The binder covers a patch of strands and loops on a lipoate–protein ligase from Chloroflexota, where a phenylalanine and an isoleucine lie among polar and charged neighbors. The binder itself is a helical miniprotein of 88 residues. All structures and outcomes here are computed: a structure prediction model scores each interface, and nothing is measured in an assay.

Target sequence: MQTKTGILNADYKVAGGKLLRVIVSLGAEDEHRIIRSISINGDFFMHPEEAIEALEQALTGVVFQEYDVEQAVDRFFAGDVEVIGAGPLDIVHVIMHAGETPNKS

Starting design: SSIRDVIIAALRYVFENGEDADEEEFLKKYGKRAAGIFNLAKDVREYLLDNGIDPDEVLAEFEALISDDAVVALFKELYDKYVAAKAQ

Folding the sequences together gives this model.
């Protein structure tokens, strides 16, 4: 049985060759997995600069399913935030990839 | 330095030096936080040259913008065009 909780990570290369990296801590809650914390790093630029921390906070507590993650990311980027080097879809992809990476404990 | 100043400096340096632009030399002046901006500027240069757009005219357009928001928006517009071109 594959473990899908704990600390997971993924790398993802966006178009143009920029690297995204996510480190996510997943916990179990009822029938779901939830994001307990998340760190998103990469060769992107975000304006205003502090927006990346706000995105990470907005993702905390989100159910770790593609629909829920996509909605949270899309909602965040509907605000007054610019990102260069990656897009909202790229961020969703790297997050979901972390949950699909084999656990190597 | 403001983010406007860093973006314009990166574009100027990269446009003037092309493939000889040295990331470490740029970061000595603007700090390691500017690495993303430096690398994005190289991609913007590639897009401009591939599409026959004069980099000097683009740099002048950036220099005419006085706000961080406006410079970031134009930088994003150009980078998004680079990405779209690469997807083909």
């Amino acid at each position: 049985m594959q473990t899908k909780t704990g600390i997971l990570n993924a790398d993802y290369k966006v178009a143009g060759g920029k690297l995204l990296r996510v480190i996510v801590s997943l916990g179990a809650e009822d029938e779901h997995r939830i994001i307990r914390s998340i760190s998103i790093n990469g060769d992107f630029f975000m304006h205003p600069e502090e927006a990346i921390e706000a995105l990470e906070q907005a993702l905390t507590g989100v159910v770790f399913q593609e629909y829920d993650v996509e909605q949270a990311v899309d909602r965040f980027f509907a605000g007054d935030v610019e990102v260069i080097g990656a897009g909202p879809l790229d961020i969703v992809h790297v997050i979901m990839h972390a949950g699909e990476t084999p656990n190597k404990s | 330095s403001s983010i406007r100043d860093v973006i314009i400096a990166a574009l100027r340096y990269v446009f003037e030096n092309g493939e000889d632009a040295d990331e470490e030399e740029f970061l000595k002046k603007y700090g390691k936080r500017a690495a993303g901006i430096f690398n994005l500027a190289k991609d913007v240069r590639e897009y401009l040259l591939d599409n026959g757009i004069d980099p000097d005219e683009v740099l002048a357009e950036f220099e005419a913008l006085i706000s961080d928001d406006a410079v970031v928006a134009l930088f994003k517009e150009l980078y998004d065009k680079y990405v779209a071109a690469k997807a083909q």

At the start, the binder's Ile3, Ile37, Leu40 and Val72 gather around the target's Phe45, while its Leu40, Phe75, Lys76 and Tyr79 meet the target's Ile84. Each variant is made from the best design so far and compared with it.

Problem: What does the charge reversal R33E do in the binder's helix 3?

Solution: R33E scores below the starting design. Arg33 only grazes the target's Glu49, and with glutamate there the binder cannot be placed reliably. Repulsion between the two acidic side chains is a plausible cause.

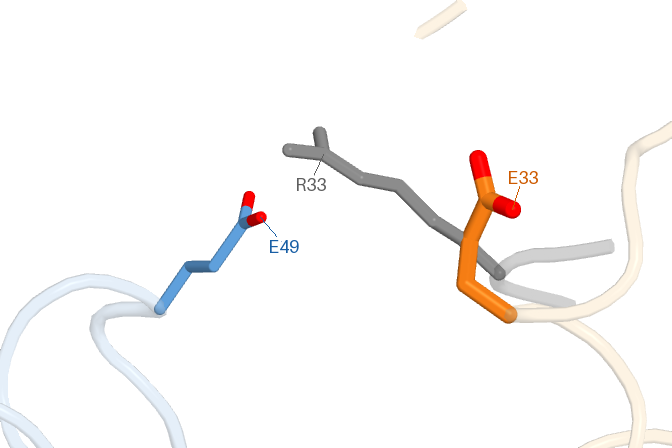
R33E laid onto the earlier pose near the target's Glu49, with the old side chain gray, the new one orange and the target blue. In every panel, a dashed line is a polar contact in that particular model; the discussion ignores those that don't recur across predictions.

Problem: How does D68F, an aromatic ring in place of an acid in helix 5, fare?

Solution: D68F is a poorer predicted binder. Asp68 sits at the fringe of the interface, brushing the target's His47. The variant's pose is uncertain, so its contacts cannot explain the loss.

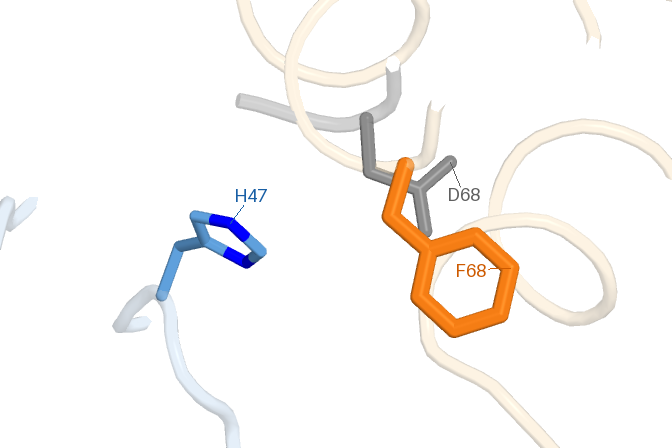
D68F beside the target's His47.

Problem: What happens when N39Q in helix 3 joins K76L and Y82N in helix 5?

Solution: The combination ranks lower, with no dependable pose. Asn39 and Tyr82 barely reach the target's Lys18 and Gly16, respectively, whereas Lys76 hydrogen-bonds to the backbone of the target's Val83 and lies against its Ile84. Leucine's side chain cannot make that bond, which may matter, but no single replacement can be blamed.

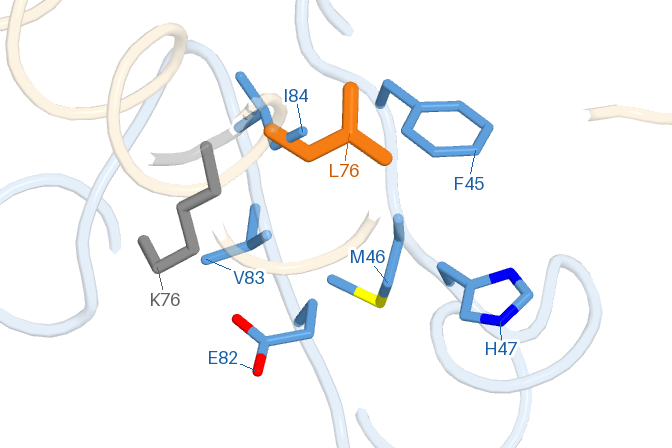
K76L laid onto the earlier pose, with target residues including Glu82, Val83 and Ile84.

Problem: What comes of L40R and D43P in helix 3, together with F75M in helix 5?

Solution: This variant is inferior by the score, and its placement is unclear. Originally, Leu40 touches the target's Phe45 and Ile84, Phe75 also meets Ile84, and the binder's Asp43 forms a salt bridge with the target's Lys18. A charge in a greasy site, a proline in place of the ion pair or the missing ring could each contribute.

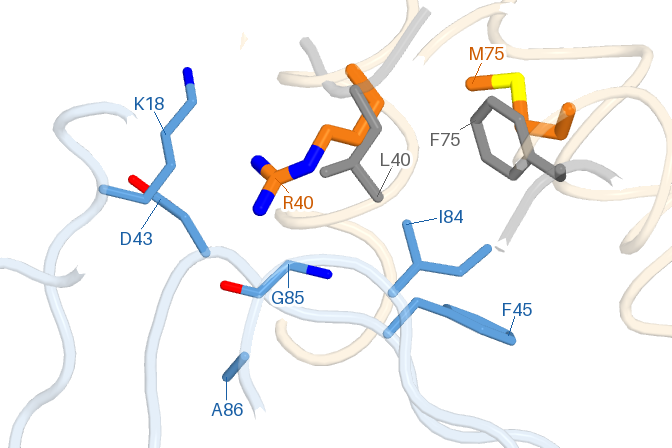
L40R and F75M among target residues including Lys18, Phe45 and Ile84.

Problem: How does V72T in helix 5 compare?

Solution: V72T scores below the start and leaves the pose in doubt. Val72 rests against the target's Phe45 and His47. Threonine has nearly the same shape but trades a methyl for a hydroxyl, so this spot probably prefers a nonpolar surface.

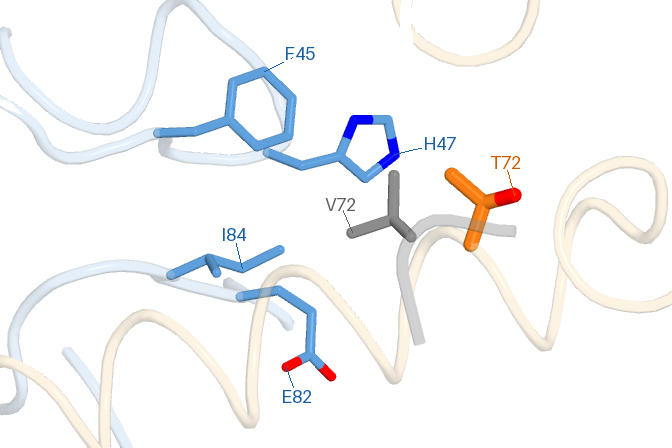
V72T laid onto the earlier pose, with the target's Phe45, His47, Glu82 and Ile84.

Problem: What is the effect of I3T in helix 1?

Solution: I3T ranks higher and becomes the best design so far. Ile3 contacts only the target's Phe45, while Thr3 keeps that contact and also meets His47. A smaller, partly polar side chain may suit the boundary between a hydrophobic ring and a polar one, although no new hydrogen bond appears.

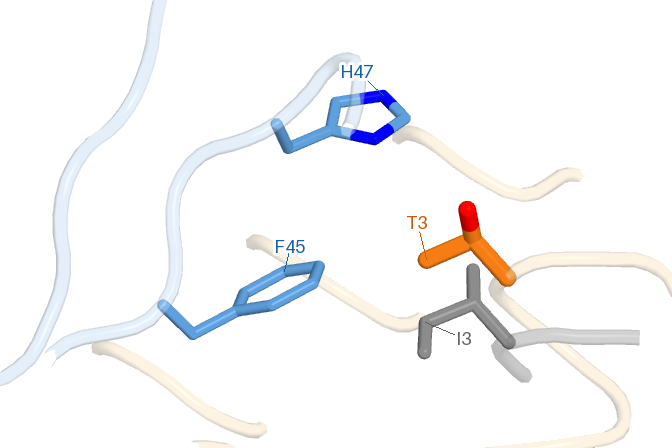
I3T with the target's Phe45 and His47.

Problem: With Thr3 in place, what does L40Y do in helix 3?

Solution: L40Y scores far below the best design so far. In that design Leu40 leans on the target's Ile84, but with tyrosine no trustworthy pose emerges. The long, rigid ring and its hydroxyl may fit badly where a compact aliphatic group sits.

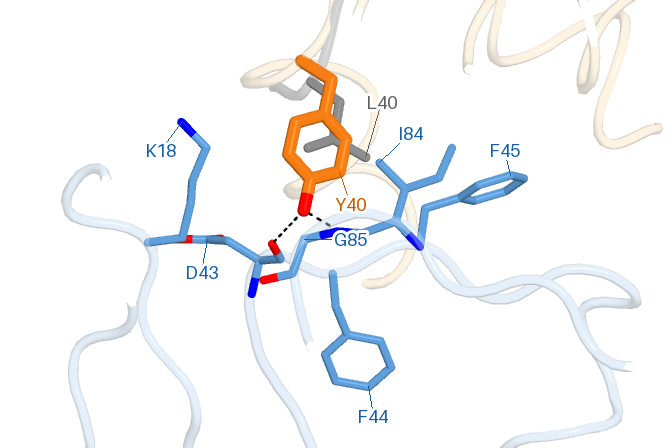
L40Y among target residues including Lys18, Phe45 and Ile84.

Problem: What follows when G36Q gives a glycine in helix 3 a side chain?

Solution: G36Q is superior by the score and is carried forward. Gly36 only skims the target's Asp43 and Phe44. Gln36 lies against both, reaches Phe45 and hydrogen-bonds to the backbone of the target's Gly42. Glutamine seems long enough to fill the gap and bring its amide to a main-chain partner. Elsewhere, the binder's Val83 gains contact with the target's Ala15, and its Val72 leaves Phe45.

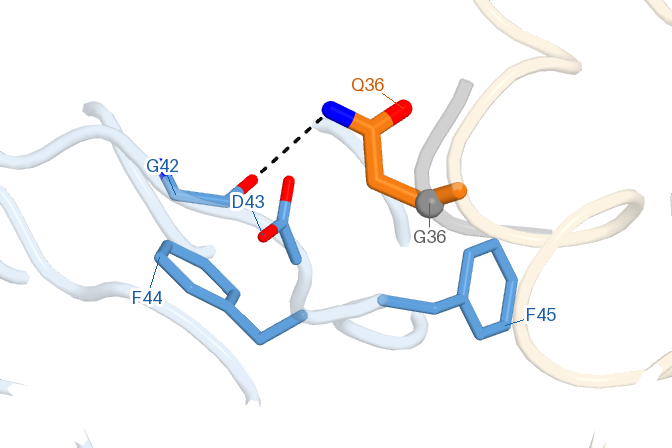
G36Q with the target's Gly42, Asp43, Phe44 and Phe45.

Problem: How does D43N, which turns an acid in the binder's helix 3 into an amide, fare?

Solution: D43N is a poorer predicted binder. The salt bridge from the binder's Asp43 to the target's Lys18 becomes a hydrogen bond from Asn43. Since the two side chains are so alike in size, the negative charge is probably what counts.

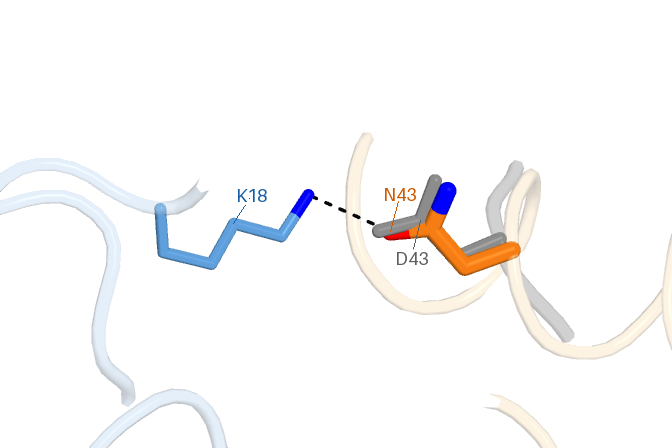
D43N with the target's Lys18.

Problem: What do I37P and R45Y in helix 3 do alongside I66E in a loop?

Solution: Together they score above the best design so far, and all three are kept. Pro37 rests on the target's Phe45 as Ile37 does, while binder positions 45 and 66 have no lasting target contact before or after. The binder's Ile7 now reaches Phe45, its Val83 meets the target's Gly16, and its Arg33 stops packing against the target's Glu49. This suggests a small resettling of the binder, but the credit cannot be divided among the replacements.

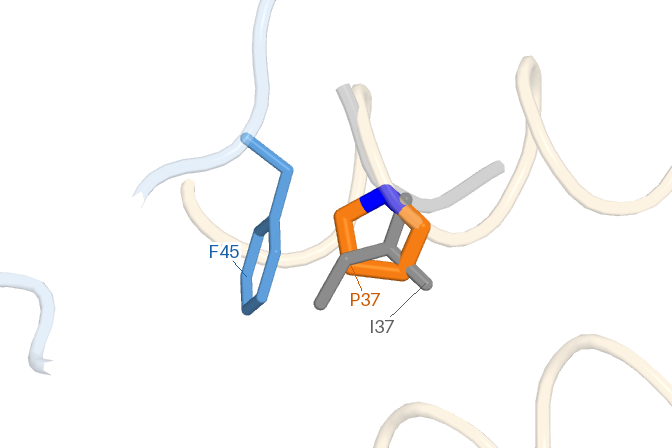
I37P with the target's Phe45.

Problem: What happens with L40F, a purely hydrophobic ring in helix 3?

Solution: L40F ranks lower. Leu40 touches only the target's Ile84, whereas Phe40 spreads across its Lys18, Phe44, Phe45, Ile84 and Gly85. Wider contact need not mean a better fit, and the ring may crowd a space better matched to leucine.

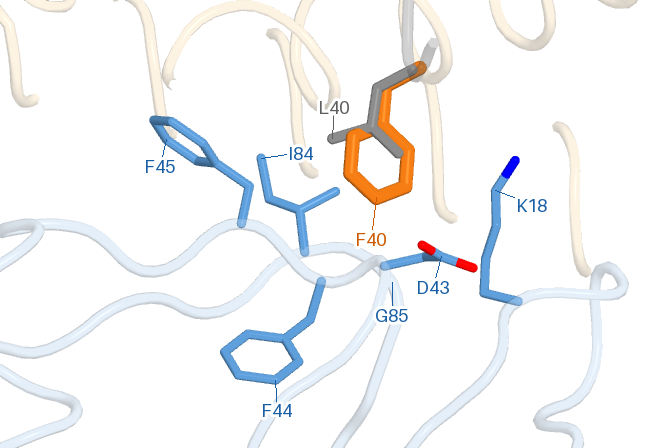
L40F among target residues including Lys18, Phe44, Phe45, Ile84 and Gly85.

Problem: How does L40N, a small amide at the same position, compare?

Solution: L40N is far inferior by the score, and the binder has no convincing placement. Asparagine branches much as leucine does, but it is polar, so it probably cannot stand in for leucine's hydrophobic contact with the target's Ile84.

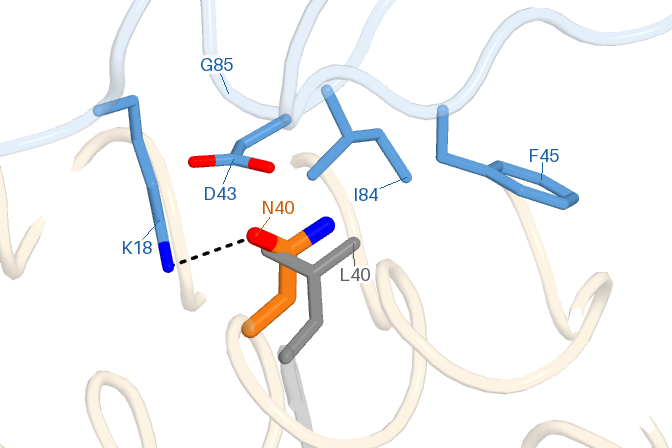
L40N near target residues including Phe45 and Ile84.

Problem: And what of L40K, with its flexible chain and charged tip?

Solution: L40K ranks far lower, and the contact with the target's Ile84 gives way to an uncertain pose. Burying a charge against a hydrophobic surface is likely costly, and the target's nearby Lys18 may add repulsion.

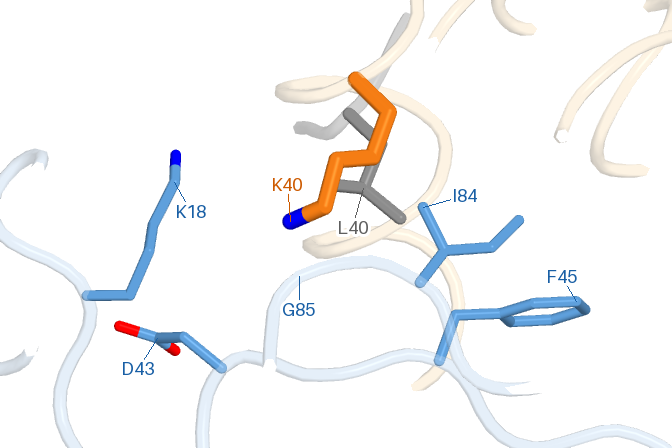
L40K near target residues including Lys18, Phe45 and Ile84.

Problem: What does P37F do in helix 3, opposite the target's Phe45?

Solution: P37F is a much poorer predicted binder. Phe37 touches Phe45 just as proline does, but the binder's Ile7 loses that ring and its Gln36 loses the target's Asp43 and Phe44. New packing of Arg33 on the target's Glu49 and of Leu40 on its Lys18 does not compensate. The bulkier side chain appears to displace its neighbors.

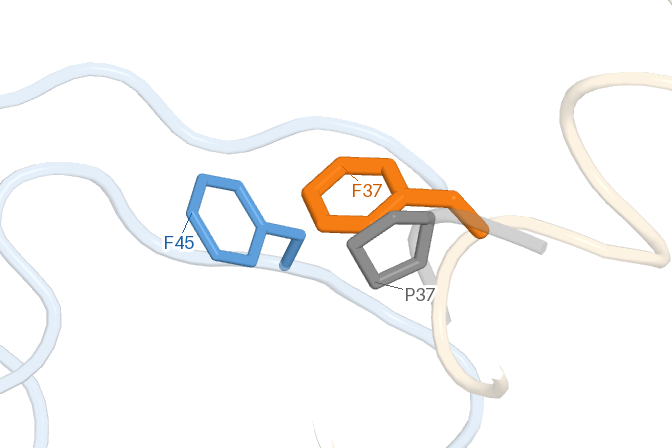
P37F with the target's Phe45.

Problem: What is the effect of A84E, an added acid in helix 5?

Solution: A84E scores about level with the best design so far and is not kept. Neither alanine nor glutamate holds a steady contact with the target here, which probably explains the indifference.

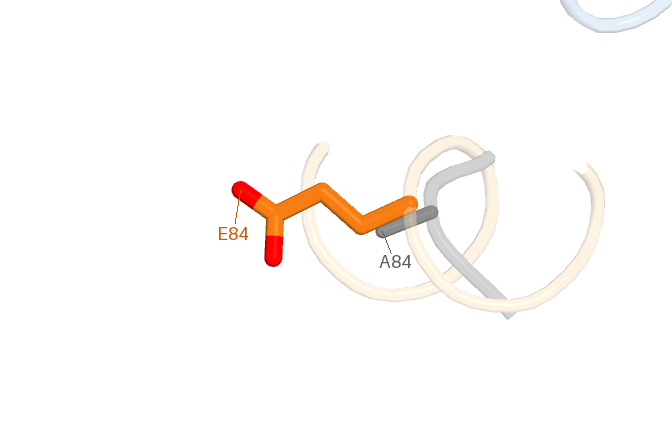
A84E, with no target residue close enough to be drawn.

Problem: How do Q36S and L49K in helix 3 fare with K76N in helix 5?

Solution: The trio scores far below the best design so far and yields no reliable pose. Gln36 and Lys76 bond to the target's backbone at Gly42 and Val83, respectively, and serine and asparagine may be too short to do so. Leu49 makes no regular target contact, although its replacement could affect the binder's fold. These effects cannot be separated.

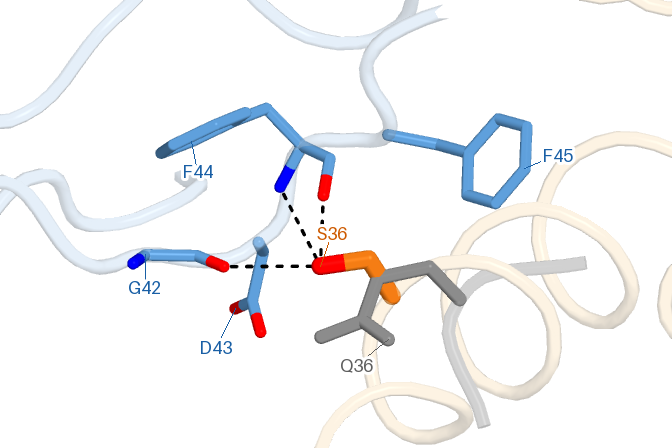
Q36S with the target's Gly42, Asp43, Phe44 and Phe45.

Problem: What does R33K, one basic residue for another in helix 3, do?

Solution: R33K ranks about the same, so Arg33 stays. By this stage arginine forms a salt bridge with the target's Glu49, and lysine keeps that bridge while also packing against the glutamate. Set beside R33E, this suggests that the charge matters more than the group carrying it.

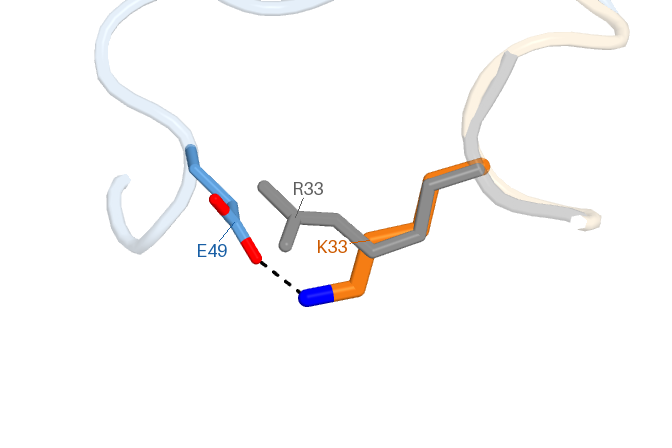
R33K with the target's Glu49.

The best design overall carries I3T, G36Q, I37P, R45Y and I66E. It ranks far higher than the start, and its interface is predicted with confidence.

Final design: SSTRDVIIAALRYVFENGEDADEEEFLKKYGKRAAQPFNLAKDVYEYLLDNGIDPDEVLAEFEALESDDAVVALFKELYDKYVAAKAQ

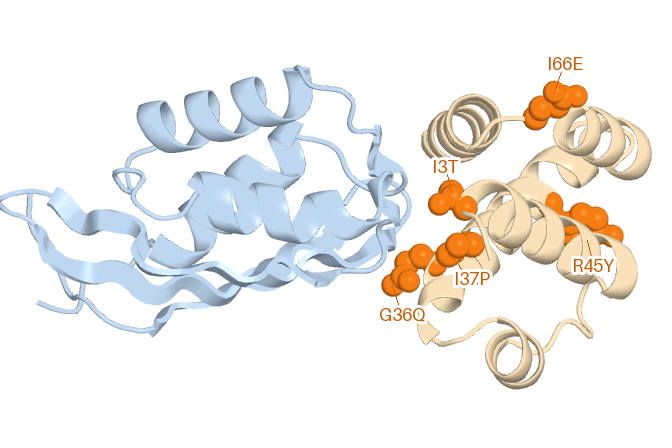
The whole final complex, with the target pale blue, the binder pale orange and the side chains that differ from the start as orange spheres.

The predictions favor a binder that covers the target's Phe45 and Ile84 without crowding them. The binder's Thr3, Ile7, Gln36 and Pro37 surround Phe45, while Leu40, Phe75, Lys76 and Tyr79 cover Ile84. Position 40 prefers leucine to every aromatic, polar or charged alternative tried. Position 37 does better with a compact side chain than with phenylalanine, though proline's own contribution is not isolated. Near the target's His47, threonine suits position 3 and nonpolar valine suits position 72.

Around this hydrophobic center, the predictions favor long polar side chains that reach the target's backbone, clearly so for Gln36 and more tentatively for Lys76. They also favor complementary charges: an acid at binder position 43 for the target's Lys18, and arginine or lysine at position 33 for its Glu49. The changes to avoid are neutralizing that acid, reversing that positive charge, putting polar groups at binder positions 40 or 72, and placing aromatic rings at 37, 40 or 68.